Researcher: The target is cAMP phosphodiesterase from an unclassified Synechococcus.

Target sequence: MRKYFFSVALLANSLLFGSAPVLAQSAAGGTKPATANDINTYMTISIVTFCEARGQGISFDKSIPVALAGQASAVFQKHGGVVPGSSQPLTEEQFFKTSPFMLVGGAMKVCKDQVPADQQKKFEKAAAELKARSKK

Starting nanobody, numbered sequentially along the chain: EVQLVESGGGLVQTGDSLRLSCAASGSTSGIVLMAWFRQAPGKQRELVARVNILDSTDYADFAKVRFTISRDTAKQTVYLQMSSLRPEDTAVYYCAVSDVYLDYWGQGTQVTVSS

Backbone model:
């Protein structure tokens, strides 16, 4: 269950033991790059899953990886880590470093009361900084 | 890409009702939030109402009593039912939707409420 969180140790072990990160071993010829529609669908599922986990009393810290686990499986096993906007396939480390921000952004729109106040403020600050950069 | 087409606007009298519709098409699978905004002449665009994919709603103060937002997921359509219309409600009404990344806007539909 924690195989997606420990990127240094997981990188070494998951190449050998996990549901193989397709990046290192993809070649069986069955993967296709993810479309924007694919990623939108996976993220929507992750958002609703996060909202439900929080409503069931699962902590914020545990709800994030729980919600992203299915998306990670699809991104790496079905799509070889190849997503829109990236010239190179994602690693699991890159995916789990960046996807929580997008998940929290969706949760702010769908179940804001399930996002702890400190995490709401953290998200709003990060989003405002990103928006300020892009408007220049 | 998501495309939005509003309909249902027009010229009405004070006290009338109107129902606005917004049909979404294209890559709609990622939409998590749907909203109506309005912009009166010389004013900034303002939120009227919004609804998310869990059917949680939020209304501007001026709309809380007289307007209702709803959606039909089978038709990919969001509605704004407006009742007891007043001249102050005269504006272009815009449908908006959001996925996690982007906001998408319709062309707008004019609502004019005469005295």
């Amino acid at each position: 269950m924690r195989k997606y969180f420990f990127s240094v140790a997981l990188l070494a072990n998951s190449l050998l033991f996990g549901s193989a990160p397709v990046l290192a071993q993809s070649a069986a010829g069955g993967t296709k790059p993810a479309t924007a529609n694919d990623i939108n669908t996976y993220m929507t599922i992750s958002i609703v899953t996060f909202c439900e986990a929080r409503g069931q009393g699962i902590s914020f810290d545990k709800s994030i990886p729980v919600a992203l686990a299915g998306q990670a499986s699809a991104v790496f096993q079905k799509h070889g880590g190849v997503v829109p906007g990236s010239s190179q396939p994602l690693t699991e480390e890159q995916f789990f470093k960046t996807s929580p921000f997008m998940l929290v952004g969706g949760a702010m729109k769908v179940c804001k009361d399930q996002v702890p106040a400190d995490q709401q403020k953290k998200f709003e600050k990060a989003a405002a900084e990103l928006k300020a950069r892009s408007k220049k | 890409e998501v495309q939005l087409v509003e309909s249902g606007g027009g010229l009405v009298q004070t006290g009338d009702s109107l129902r606005l519709s917004c049909a979404a098409s294209g890559s709609t699978s990622g939409i998590v939030l749907m909203a109506w905004f309005r912009q009166a002449p010389g004013k900034q665009r303002e939120l009227v109402a919004r609804v998310n994919i869990l059917d949680s709603t939020d209304y501007a103060d001026f709309a809380k009593v007289r307007f209702t937002i709803s959606r039909d997921t089978a038709k990919q359509t969001v509605y704004l039912q407006m009742s007891s219309l007043r001249p102050e409600d005269t504006a272009v009404y815009y449908c908006a939707v959001s996925d996690v990344y982007l906001d998408y806007w319709g062309q707008g539909t004019q609502v004019t409420v005469s005295s």

Modeller: All structures and outcomes here come from computation, not from experiment.

Researcher: What does G30S do in the binder's CDR1?

Modeller: G30 only grazes target N40 and T44. With serine, predicted affinity is lower than for the starting design, and no reliable binding pose emerges. The loop, as it stands, may need glycine's backbone freedom.

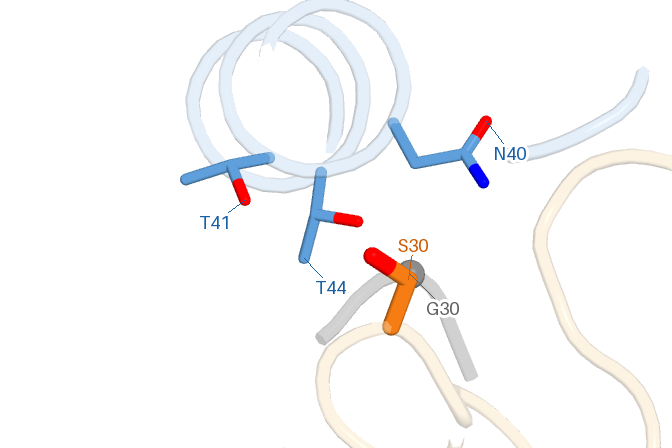
G30S near target N40, T41 and T44, with the old side chain gray, the new one orange and target residues blue. Each close-up shows one of several predicted models, with close polar atoms joined by dashes; the text goes by what most predictions agree on, which may be fewer bonds.

Researcher: What about I53L in CDR2 with S98L in CDR3?

Modeller: Binder I53 rests against target V110, and binder S98 against target K109. This variant is expected to be a much weaker binder, so the starting design stays. It cannot be placed confidently on the target. Either leucine might fit poorly, one through altered branching and the other through added bulk.

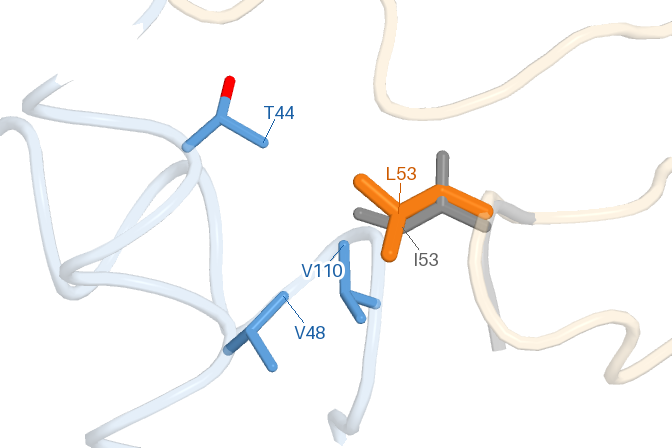
I53L with target T44, V48 and V110.

Researcher: And D99N in CDR3?

Modeller: D99 hydrogen-bonds through its backbone to target K109. The mutation is computed to be favorable and becomes part of the best design so far. Asparagine keeps the same bond, so the contacts don't explain the gain. Possibly a neutral amide costs less than a carboxylate to remove from water.

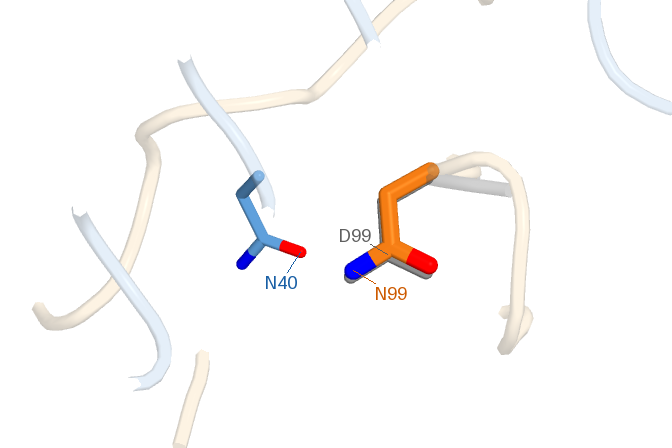
D99N beside target N40.

Researcher: On that background, how do S29P and V100I fare?

Modeller: Binder S29 hydrogen-bonds to the side chain and backbone of target N37, and through its own backbone to target N40. Binder V100 lies against target M102. Predicted affinity is far lower, and neither mutation is kept. There is no dependable pose to inspect. Proline removes both a hydroxyl and a backbone NH, while isoleucine could crowd its site, so either may be responsible.

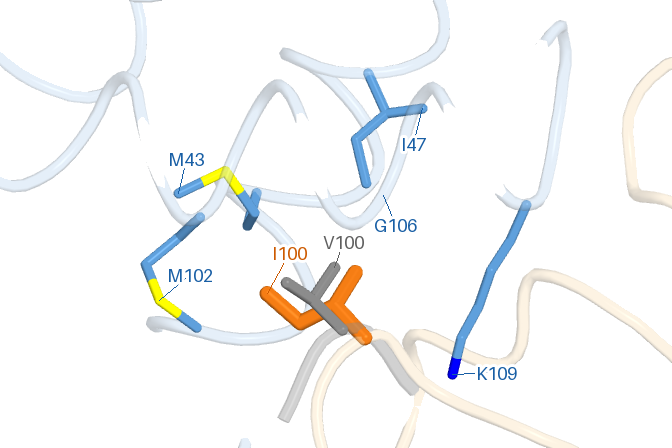
V100I among target M43, I47, M102, G106 and K109.

Researcher: What happens with S29L and Y101R?

Modeller: S29 has those bonds to target N37 and N40, and Y101, in CDR3, leans on target M102. The pair is computed to be strongly unfavorable and is dropped. With the pose uncertain, the cause could be the lost serine hydroxyl, a charge placed beside methionine, or both.

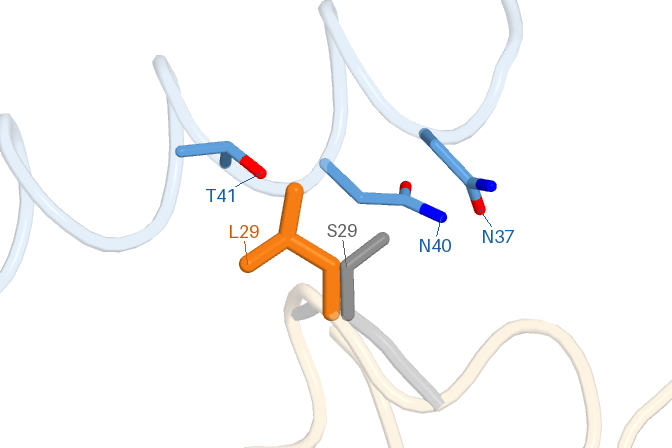
S29L, with the variant laid onto the earlier design's pose, near target N37, N40 and T41.

Researcher: How about V32I with S56K?

Modeller: V32, in CDR1, touches target K109 and V110, while S56, in CDR2, has no lasting target contact. Predicted affinity is higher, and both join D99N in the best design so far. Binder I32 additionally reaches target G106, and binder K56 forms a salt bridge with target D113, though binder S29 loses its bond to the target N37 backbone. Fuller packing and charge pairing could each contribute.

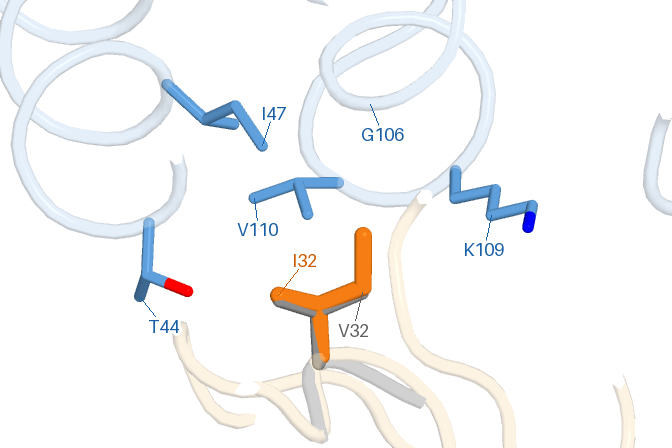
V32I, with the old binder laid onto the new pose, near target T44, G106, K109 and V110.

Researcher: What if G30S comes with Y101F?

Modeller: G30 brushes target N40 and T44, and Y101 contacts target M102. The variant is expected to be a weaker binder and is set aside. The pose shifts, with binder S30 against target N40 and binder F101 against target I39, N40 and M102. These added contacts don't account for the loss; strain in CDR1 might.

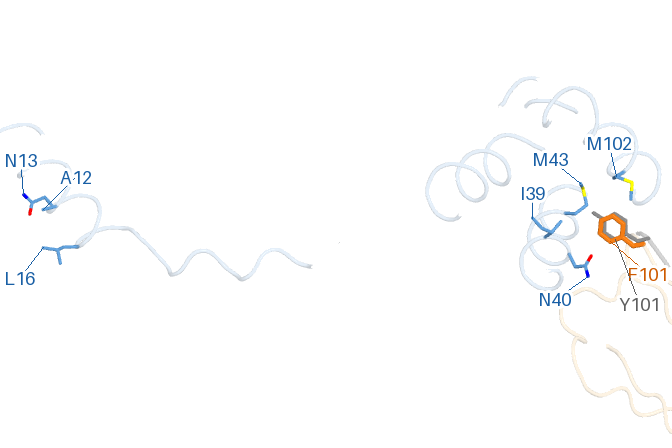
Y101F with target residues including I39, N40, M43 and M102.

Researcher: And Y101F with N52T?

Modeller: N52, in CDR2, hydrogen-bonds to the backbone of target K109 and V110 and sits against V110, while binder Y101 meets target M102. Predicted affinity is about the same, so neither is adopted. Threonine keeps the V110 contact without the hydrogen bonds, phenylalanine stays on M102, and binder I32 gains target T44. Those bonds seem dispensable, or their loss is offset.

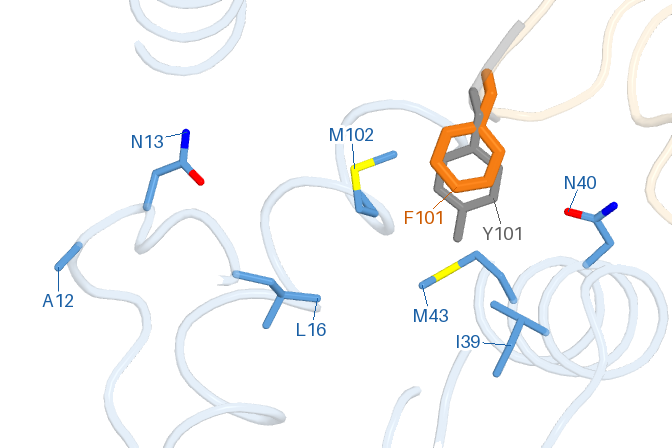
Y101F near target L16, I39, M43 and M102.

Researcher: What does Y101F do alone?

Modeller: The tyrosine's partner is again target M102. The change is computed to be neutral, leaving the best design so far as it is. Phenylalanine touches target I39 and M102, and binder I53 picks up target V48. The hydroxyl appears unnecessary, which points to G30S as the liability when those two are paired.

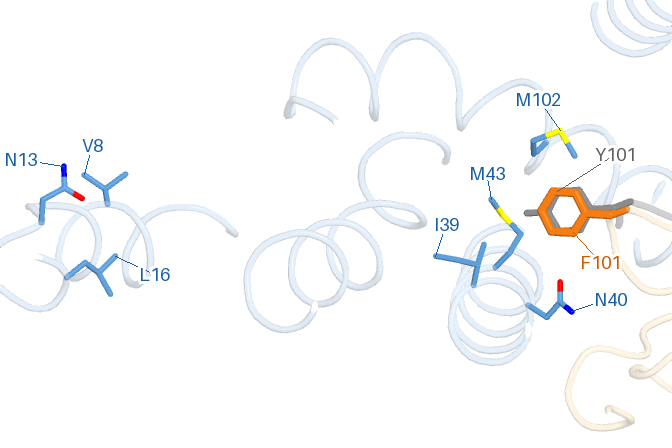
Y101F alongside target V8, I39, N40 and M102.

Researcher: What about D58E together with Y101F?

Modeller: D58, in CDR2, has no stable partner on the target, and Y101 rests on target M102. Predicted affinity hardly moves, and the pair is not kept. Binder E58 finds no partner either, while F101 meets target I39 and M102. Binder S29 gains a hydrogen bond to target T41, and binder I32 and S98 touch target T44 and K109 respectively, apparently without net benefit.

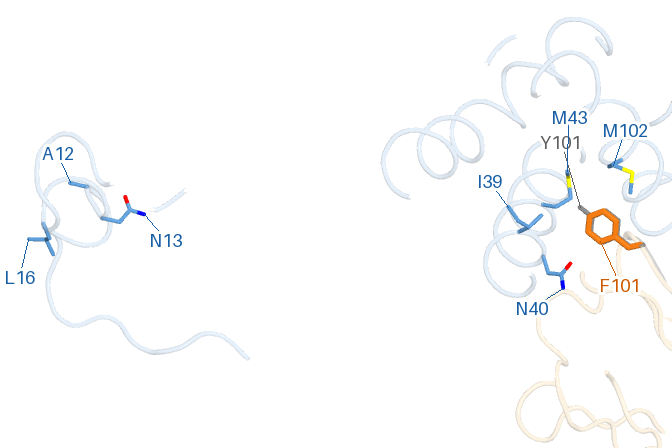
Y101F amid target A12, I39, M43 and M102.

Researcher: How does the combination of G30S, I31G and Y101F come out?

Modeller: G30 lightly touches target N40 and T44, its CDR1 neighbour I31 makes no consistent contact, and Y101 lies on target M102. This variant is expected to be a stronger binder, and all three mutations carry forward.

In a shifted pose, the binder S30 backbone hydrogen-bonds to target N40, and binder F101 nestles against target A36, I39, N40 and M102. Binder I32 gains target T44, binder I53 gains target V48, and binder N99 trades its bond to target K109 for contact with target N40. Only I31G separates this from the earlier G30S and Y101F variant, so it makes the difference in this setting. Since G31 has no steady contact itself, it probably gives the loop the flexibility to accommodate serine.

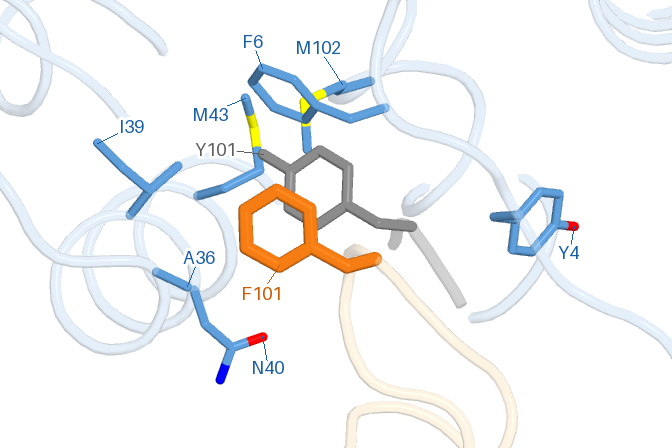
Y101F with target A36, I39, N40, M43 and M102.

Researcher: And D58E by itself on this new background?

Modeller: D58 still makes no sustained target contact. Predicted affinity is essentially unchanged, so aspartate stays. Glutamate doesn't engage the target either, and a longer side chain of the same charge probably matters little here.

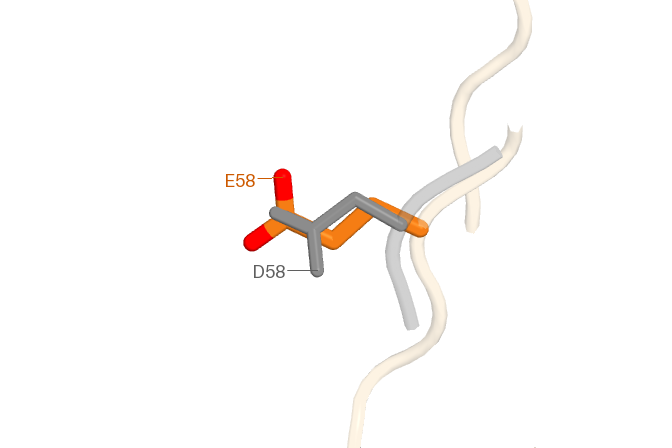
D58E, with no target residue close enough to be drawn.

Researcher: What comes of N52T with D55G?

Modeller: N52 bonds to the backbone of target K109 and V110 and touches V110, while D55, also in CDR2, has no regular contact. Together the mutations are computed to be favorable, and both enter the best design so far.

Binder T52 retains only the packing on target V110, and G55 gains no partner. Binder T28 now meets target A36 and N37, bonding to N37 through its own backbone. Binder S29 loses its bond to that residue, and binder I53 and N99 leave target V48 and N40 respectively. Since N52T looks neutral in the earlier setting, glycine may be letting the binder settle differently, but D55G is never tested alone.

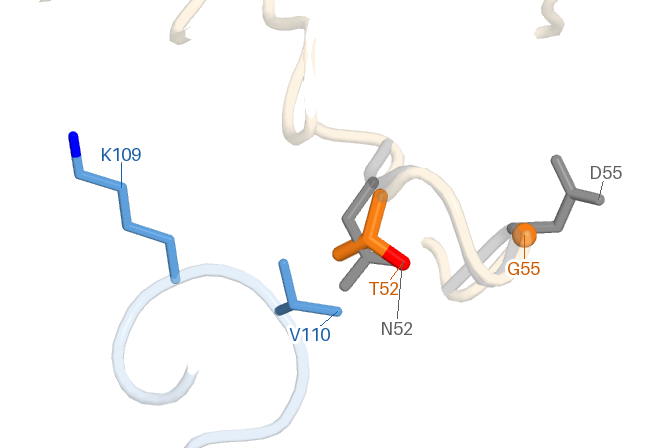
N52T and D55G near target K109 and V110.

Researcher: What does the reversal I32V do?

Modeller: I32 sits against target T44, G106 and V110. With valine, predicted affinity is lower, so isoleucine stays. Valine keeps T44 and V110 but misses G106. Binder T28 also loses target A36 and N40 and its bond to target N37, although binder N99 regains N40. Isoleucine's extra carbon likely fills space beside the target glycine, suggesting that V32I contributes to the earlier gain.

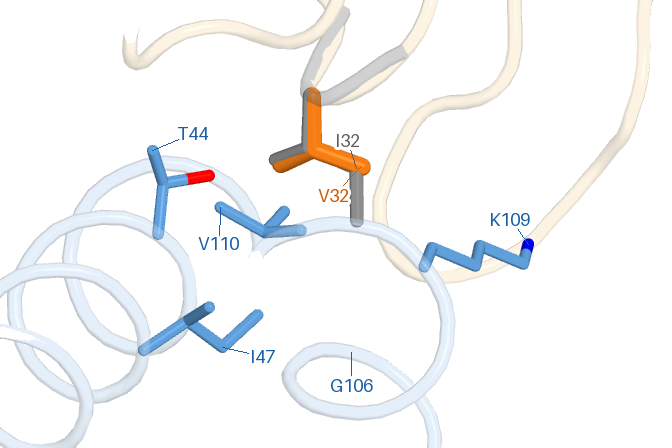
I32V among target T44, I47, G106, K109 and V110.

Researcher: And T52F with N99S?

Modeller: Binder T52 contacts target V110, and binder N99 just skims target N40. This variant is expected to be a far weaker binder and is not kept. No trustworthy pose results. An aromatic ring may be too large at position 52, but the serine's share is unknown.

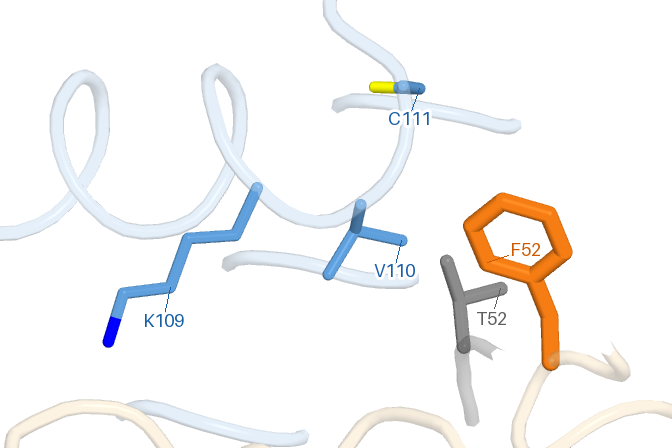
T52F beside target K109, V110 and C111.

Researcher: Which design is best overall?

Modeller: The one carrying G30S, I31G, V32I, N52T, D55G, S56K, D99N and Y101F. Its predicted affinity is far higher than the starting design's, and its interface is modelled with confidence.

Its sequence: EVQLVESGGGLVQTGDSLRLSCAASGSTSSGILMAWFRQAPGKQRELVARVTILGKTDYADFAKVRFTISRDTAKQTVYLQMSSLRPEDTAVYYCAVSNVFLDYWGQGTQVTVSS

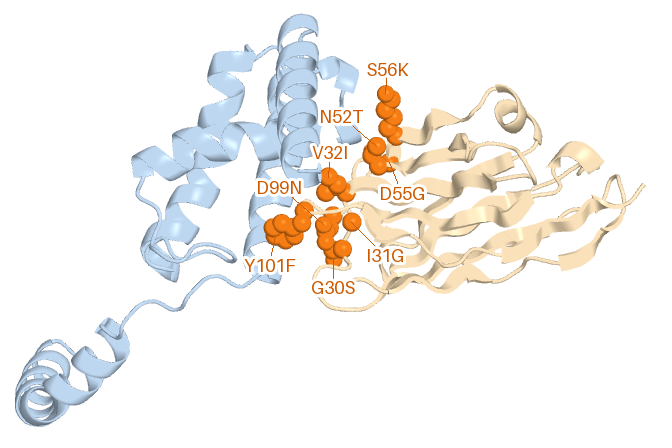
The whole final complex, with the target pale blue, the binder pale orange and side chains that differ from the start as orange spheres.

Researcher: What does this target want from a binder?

Modeller: The predictions favor nonpolar packing against its helices. Binder I32, T52, I53 and L54 gather around target V110, with isoleucine preferred over valine at 32 and a modestly sized residue at 52. Binder V100 and F101 cover target M102 and its neighbours, and either tyrosine or phenylalanine serves at 101.

Polar contacts complete the modelled interface. The backbone of binder T28 bonds to target N37, and the backbones of binder S30 and V100 to target N40. Target K109 is held by binder L33 and S98, a hydrogen bond from binder R50 to its backbone, and a salt bridge with binder D103. The salt bridge from binder K56 is absent from the final interface.

The predictions also favor asparagine over aspartate at binder position 99, and a glycine at 30 or 31. They disfavor G30S without I31G, and strongly disfavor the pairs I53L with S98L, S29P with V100I, S29L with Y101R, and T52F with N99S. Each pair enlarges a contacting side chain, which suggests caution with added bulk, though no single mutation in them can be blamed.